The binder covers a patch of β-strand and neighbouring helix and loop on a bacterial 8-oxo-dGTP diphosphatase, where exposed hydrophobic side chains lie among charged ones.

Target sequence: MEPAVARNPIRVVAAVMARDGRILIARRRRGDHQESKWEFPGGKIEPGETPEESLRRELREEFAIEAEVEALLGMRAHDYGDRVIELAAYWVRVGAGDFALRAHDEIAWARPEEMSRFDFAPADLFIVERLRNQGVRRA

Starting binder sequence: QPPPGMTPDEREFFRELQREHPELARRLRRRIREARRRRGGGDSLREAIARILSQAVDELFRMYAEKYRAEERARARRRSGRGRRRRRRQ

Here is the predicted structure of the unmutated complex.
Amino acid sequence: MEPAVARNPIRVVAAVMARDGRILIARRRRGDHQESKWEFPGGKIEPGETPEESLRRELREEFAIEAEVEALLGMRAHDYGDRVIELAAYWVRVGAGDFALRAHDEIAWARPEEMSRFDFAPADLFIVERLRNQGVRRA
Amino acid sequence: QPPPGMTPDEREFFRELQREHPELARRLRRRIREARRRRGGGDSLREAIARILSQAVDELFRMYAEKYRAEERARARRRSGRGRRRRRRQ
Repeated sequence: MEPAVARNPIRVVAAVMARDGRILIARRRRGDHQESKWEFPGGKIEPGETPEESLRRELREEFAIEAEVEALLGMRAHDYGDRVIELAAYWVRVGAGDFALRAHDEIAWARPEEMSRFDFAPADLFIVERLRNQGVRRA
Repeated sequence: QPPPGMTPDEREFFRELQREHPELARRLRRRIREARRRRGGGDSLREAIARILSQAVDELFRMYAEKYRAEERARARRRSGRGRRRRRRQ
């Protein structure tokens, strides 16, 4: 157990929330040695949670919103060298209204073609690529 | 060919699944076909497909964790090896 703790894959969920052809992206508050990177909101799956339960909890904790988790967008593993992130991304529907920023210092509603301006966490890049190739779904 | 009733993103995920995990994809196709027989169409079928695919995500998480642990053991053995560890650290 101990030799694999820092090396176990981290299972992460991410929300792709669309509004008027734009997708919510967010930048976490900076840590001591962390560069500020943009991401699709989400977080680690806790023991006993489904991916959907985890995503609803994360959005409630991070933004104080209630969300409907919809279809899977995609899933990828990313190897940072010192850790592996396994990220499952879901389309999420959320109502109108303001977001509380409890874990992030900034949000933006970006169209896929605008996303090259943002410095994304590497594990999230496959979502950007998918959105640029297939667009924001209307139906 | 992905089963009917999937969104475009779900179909792409399924195609990737067929390439990398054909036995899992075969099981999912069967479950979706069975769900279609019992539920017909509409929202009930959509919910079943979404649930089936989410369960596949859980299974893939487990598979990737096992693969990663095996790779880490192999990497650790190479690092502790005299020649390779010395070369890599230089």

The binder, a 90-residue minibinder, meets this surface with its first and third helices. Every structure and every effect on binding described here is computed, not measured. Each mutant carries paired mutations in the binder and is compared with the template, the best design up to that point.

The first mutant combines F13->W in helix 1 with D58->M in helix 3. F13 rests against the target's L72, and D58 against its P51. This mutant is predicted to be a far better binder than the starting design and becomes the template. W13 also reaches target G74 and M58 adds target I45, although binder F61 loses target A88. Larger nonpolar side chains probably cover these hydrophobic spots better, but neither mutation can be credited alone.

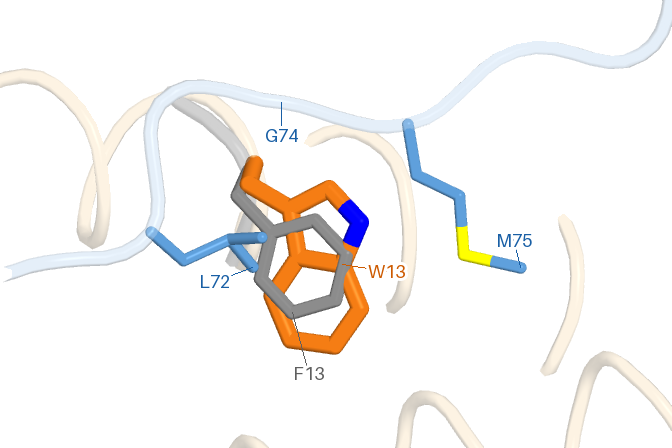
F13->W beside target L72, G74 and M75, with the old side chain gray, the new one orange and target residues blue. Dashes in these pictures mark polar contacts in a single prediction; the description keeps to bonds found in a majority of the models.

S54->N and M58->V both lie in helix 3. S54 touches target P51 and hydrogen-bonds to E52 and Y90, while M58 spans I45 and P51. With these in place, the binder is predicted to underperform the template by far. N54 loses the bond to E52 and V58 no longer reaches I45, suggesting that serine's small hydroxyl and methionine's length fit better.

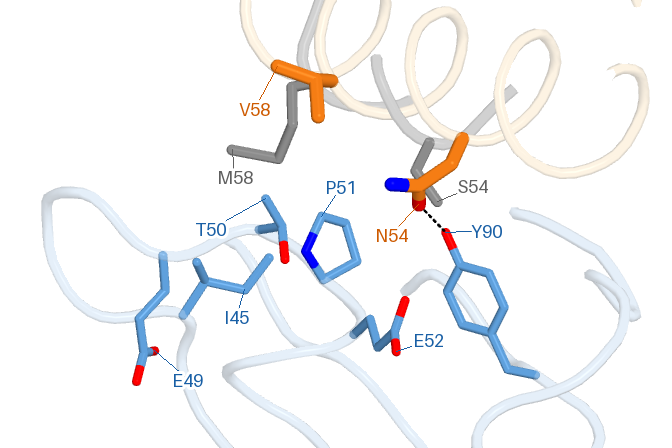
S54->N and M58->V with target I45, E49, T50, P51, E52 and Y90.

D9->E and E10->Q alter helix 1. D9 touches target L73, hydrogen-bonds to W91 and forms a salt bridge with R130; E10 lies against A71. Next to the template, this mutant is expected to bind far worse. The pose shifts, and E9 pairs with target R138 but approaches the like-charged E70, while Q10 only grazes A71. Helix 3 gains some contacts, but binder S54 loses target Y90. The longer acid may not fit the aspartate's site.

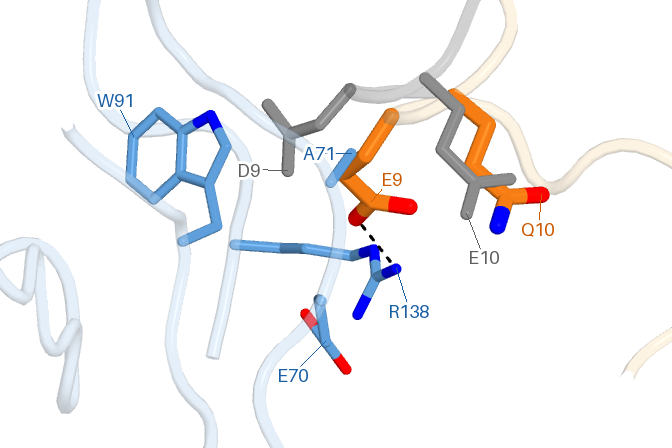
D9->E and E10->Q, with the old binder laid onto the new pose, near target E70, A71, W91 and R138.

Y64->E replaces a helix 3 ring lying on target M75 and E86, and A76->S changes a residue with no lasting target contact. Predicted binding goes down sharply, and the mutant cannot be placed reliably on the target. Repulsion between the new glutamate and target E86 is a plausible cause.

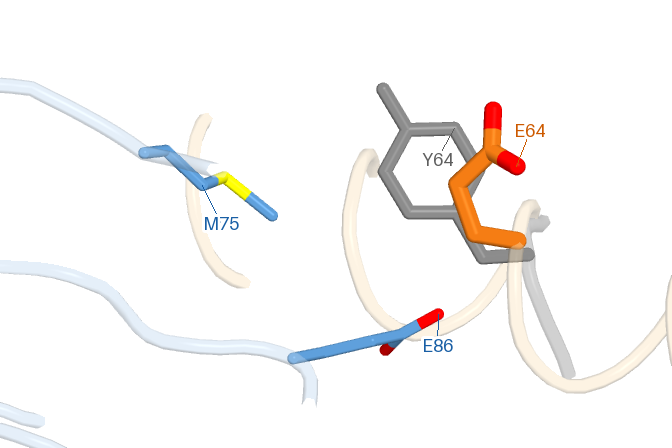
Y64->E, laid onto the earlier design's pose, with target M75 and E86.

F61->L is paired with A76->V, again away from the interface. F61, in helix 3, contacts target R11, I45, M75 and E86. For predicted binding, the pair is strongly detrimental, and no dependable pose emerges. Leucine may be too small to bridge the surface that the ring covers.

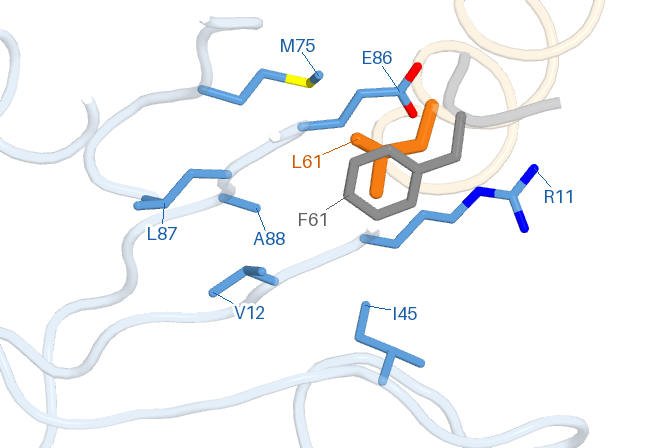
F61->L among target R11, V12, I45, M75, E86, L87 and A88.

D9->E returns with E16->T, altering both the aspartate at target L73, W91 and R130 and the helix 1 glutamate that pairs with R76 and R130. This mutant is a far worse predicted binder than the template, with no settled pose. Threonine cannot form salt bridges, which may compound a poor fit at position 9.

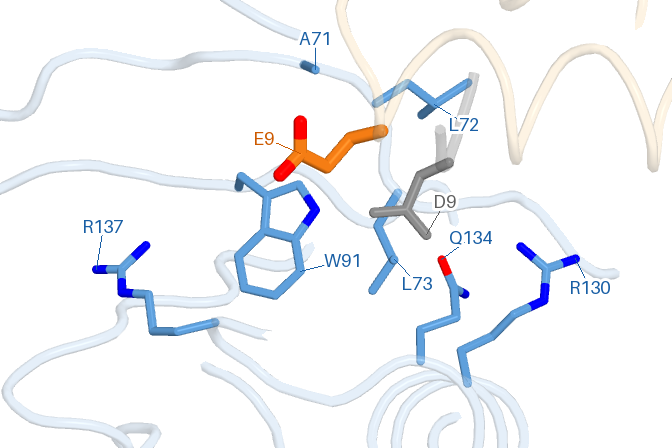
D9->E with target A71, L72, L73, W91, R130, Q134 and R137.

W13->F restores the original ring where tryptophan touches target L72 and G74, and S54->H replaces the serine bonded to E52 and Y90. The modelled binder falls far short of the template. F13 retains only L72, H54 merely brushes E52 and Y90, and binder M58 loses target I45. As with asparagine, a larger residue at 54 seems unable to reproduce serine's bonds.

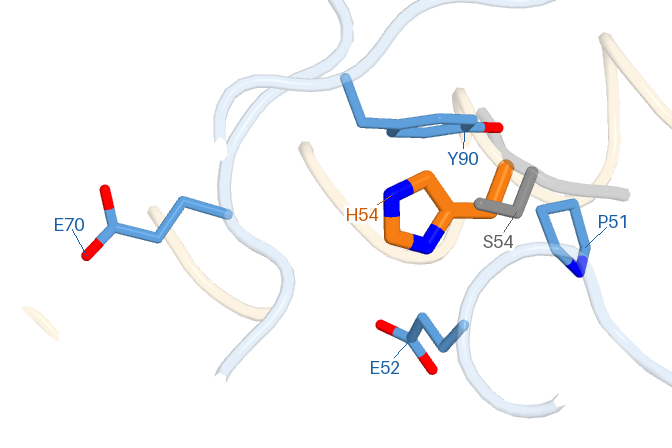
S54->H with target P51, E52, E70 and Y90.

P8->M in helix 1 and R62->M in helix 3 replace residues that make no persistent target contact. The mutant is predicted to bind far worse than the template. M8 skims target Q134 and R138, and M62 stays clear. The contacts do not explain the drop.

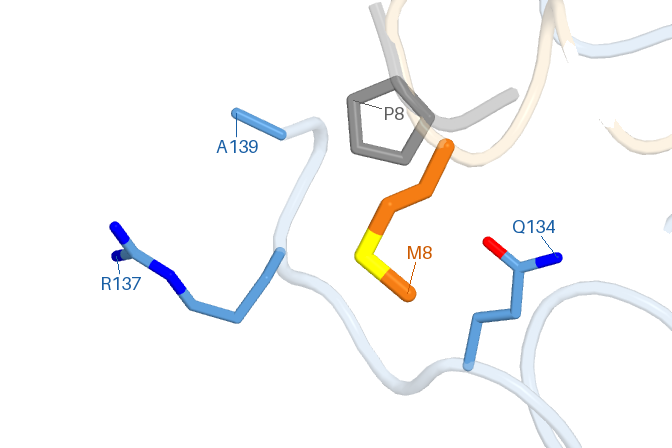
P8->M near target Q134, R137 and A139.

D9->N removes the charge facing target R130, beside L73 and W91, while E72->N changes a helix 3 residue in marginal contact with target R7. Computed binding drops steeply. N9 touches L73 and Q134 but bonds to neither W91 nor R130, and N72 meets target A6. Binder S54 and M58 also lose Y90 and I45, respectively. Position 9 appears to need the charge as well as the size of aspartate.

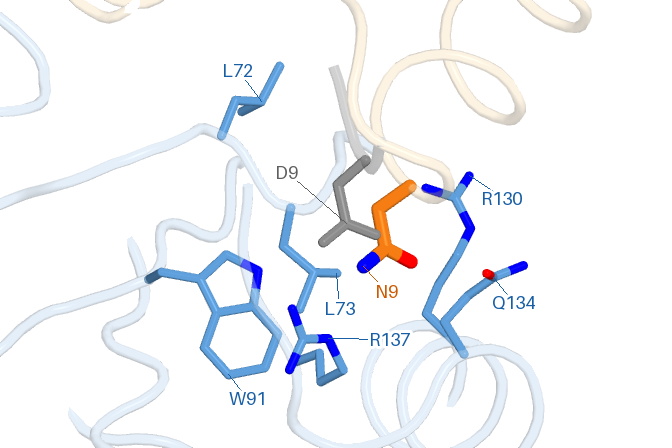
D9->N with target L72, L73, W91, R130, Q134 and R137.

L60->A and Y64->K change helix 3 residues that both touch target M75, with Y64 also contacting E86. The combination is predicted to be highly detrimental, and its placement is uncertain. Although lysine could complement E86, removing both side chains from M75 may cost too much nonpolar contact.

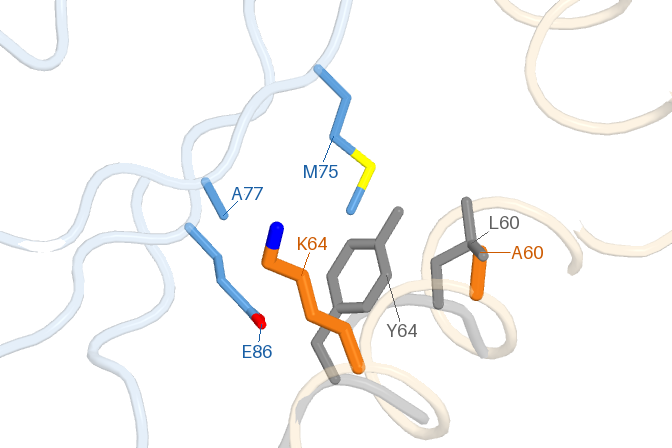
Y64->K and L60->A, laid onto the earlier design's pose, with target M75, A77 and E86.

D9->N, at the site formed by target L73, W91 and R130, is next combined with Y68->W, where the helix 3 tyrosine covers target P9 and V84. The mutant is expected to be a much poorer binder than the template. W68 adds target R7, but N9 keeps only L73. The lost polar bonds again offer a likely cause, leaving the tryptophan's own effect unknown.

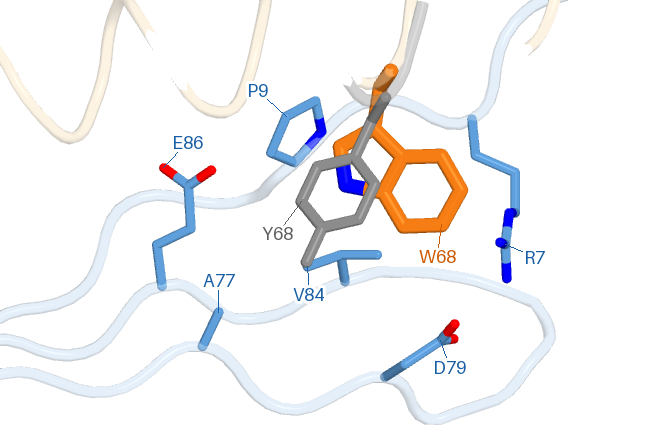
Y68->W with target R7, P9, A77, D79, V84 and E86.

P8->A changes a proline without regular target contact, and E72->K reverses a charge just within reach of target R7. With both in place, the binder greatly underperforms the template in the prediction and has no reliable pose. Lysine may repel R7, though losing the proline could also matter.

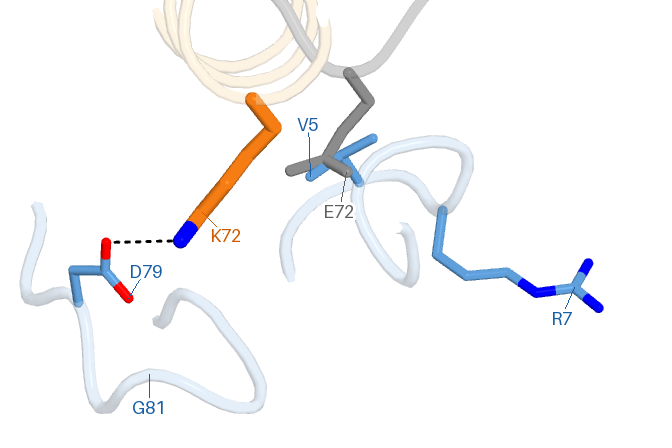
E72->K near target V5, R7, D79 and G81.

E10->I replaces the glutamate against target A71, and E72->R the one near target R7. Relative to the template, this mutant is modelled as binding far worse, again without a trustworthy pose. Arginine could also repel R7, and together the mutations make an arginine-rich binder still more positive.

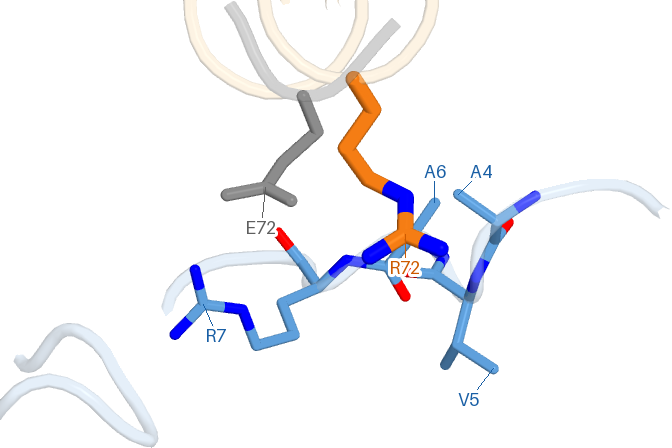
E72->R, laid onto the earlier design's pose, with target A4, V5, A6 and R7.

P8->T and E72->M revisit the noncontacting proline and the glutamate at the edge of target R7. Predicted binding goes down by a wide margin. T8 stays off the target and M72 grazes its A4. Binder D9 trades contact with L73 for W91 and binder A65 gains a backbone bond to E86, while S54 and M58 lose Y90 and I45. Since neutral replacements at 72 also accompany losses, repulsion alone seems an insufficient explanation.

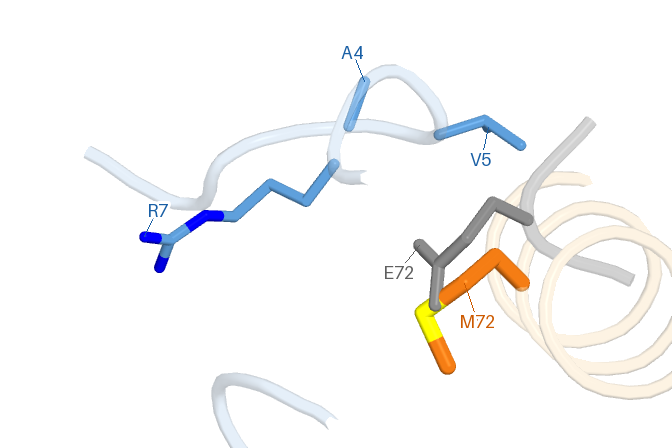
E72->M near target A4, V5 and R7.

E16->P replaces the partner of target R76 and R130, and R62->Y a residue with no sustained contact. The pair is computed to be very detrimental to binding. P16 leaves the target, and Y62 only brushes its R11. Proline removes the salt bridges and probably distorts helix 1.

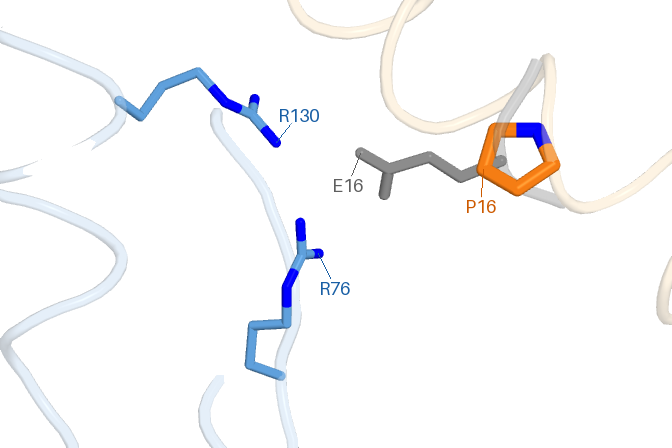
E16->P with target R76 and R130.

Q55->A changes a helix 3 residue that does not hold any target contact, and L60->V shortens the side chain on target M75. This mutant is a better predicted binder than the template and replaces it. V60 still touches M75 and A55 remains clear, while binder W13 loses G74 and Y64 loses M75. The contacts do not account for the gain, though alanine may stabilize the helix.

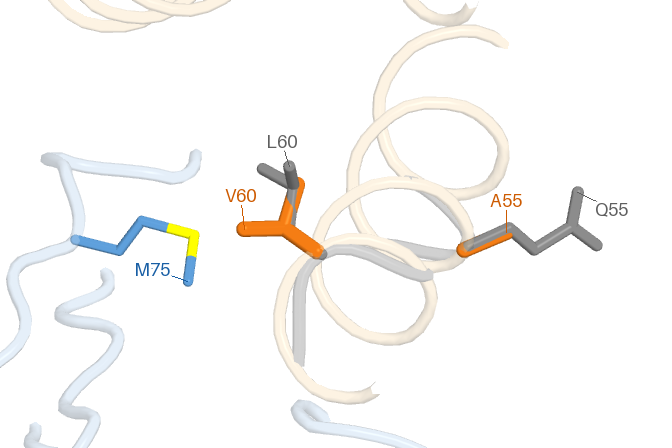
L60->V and Q55->A with target M75.

V60->A further trims the side chain on target M75, and A76->E adds charge away from the interface. The binder is predicted to underperform the new template. A60 still touches M75 and E76 makes no stable contact, but binder D9 loses its salt bridge to target R130 and binder E72 loses target A6. Alanine may offer too little surface, as it might have alongside Y64->K.

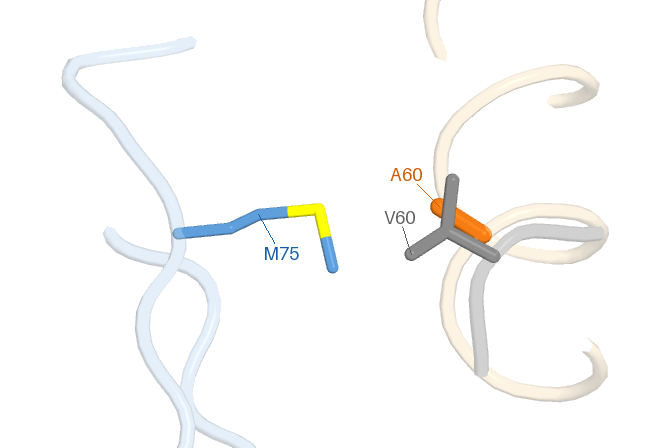
V60->A with target M75.

E16->R reverses the charge paired with target R76, and V57->S makes a helix 3 residue on target L72 and M75 polar. The mutant is expected to bind far worse than the template and cannot be positioned with confidence. Either repulsion from R76 or a hydroxyl on hydrophobic surface could be responsible.

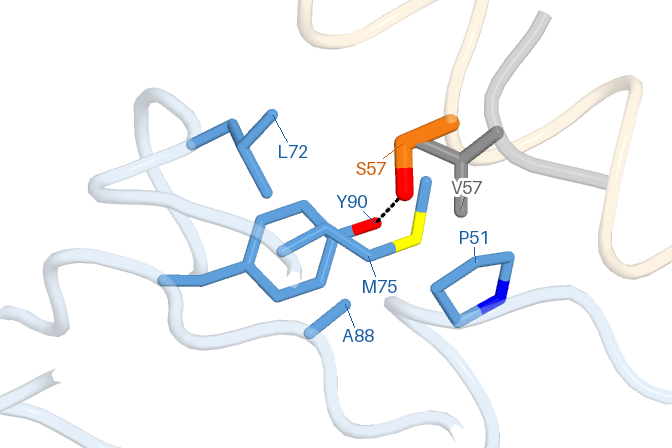
V57->S with target P51, L72, M75, A88 and Y90.

L17->V changes a helix 1 residue without steady contact, and Y64->N replaces a ring that now touches only target E86. Predicted binding goes up, and the mutations are kept. V17 remains off the target, whereas N64 keeps the E86 contact and adds a hydrogen bond to it. A short neutral amide may suit this site better than the charged residues tried earlier, although the template and accompanying mutations differ.

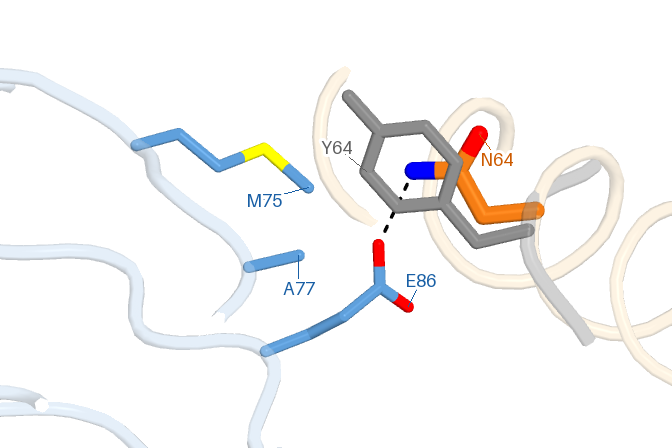
Y64->N with target M75, A77 and E86.

This mutant is the best design overall. It carries F13->W, L17->V, Q55->A, D58->M, L60->V and Y64->N, has a confidently modelled interface, and is predicted to bind far better than the starting design.

Final binder sequence: QPPPGMTPDEREWFREVQREHPELARRLRRRIREARRRRGGGDSLREAIARILSAAVMEVFRMNAEKYRAEERARARRRSGRGRRRRRRQ

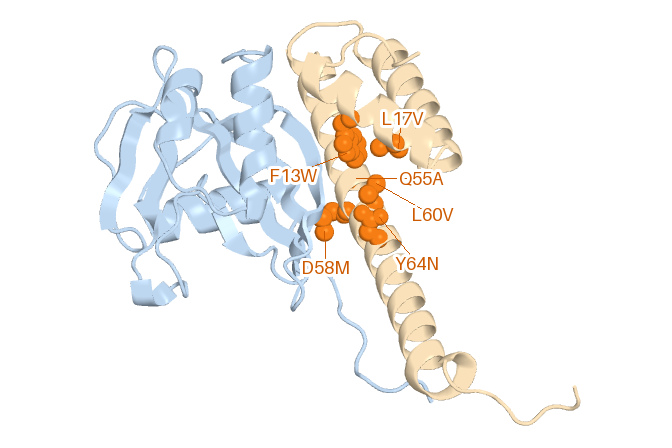
The final complex, with the target pale blue, the binder pale orange and side chains that differ from the start as orange spheres.

Because mutations come in pairs, the preferences of single positions are inferences. The predictions favor hydrophobic cover over the target's L72, M75, I45 and P51, supplied by large side chains at binder positions 13 and 61, valines at 57 and 60, and a long methionine at 58, with Y68 covering target V84. Around this core they favor closely matched polar groups: a short acid at binder position 9 for target W91 and R130, glutamates at 16 and 72 for R76 and R7, serine at 54 for E52 and Y90, and asparagine at 64 for E86. In the final model, binder R51 also pairs with target E52, and binder R69 bonds to target N8.

The predictions disfavor lengthening or neutralizing D9, enlarging S54, shrinking M58 or F61, reducing position 60 to alanine, making position 57 polar and placing charge at 64. They also argue against replacing the binder's E16 or E72 with any residue tried, and for keeping P8 and R62, whose replacement accompanies large predicted losses despite their lack of steady target contact.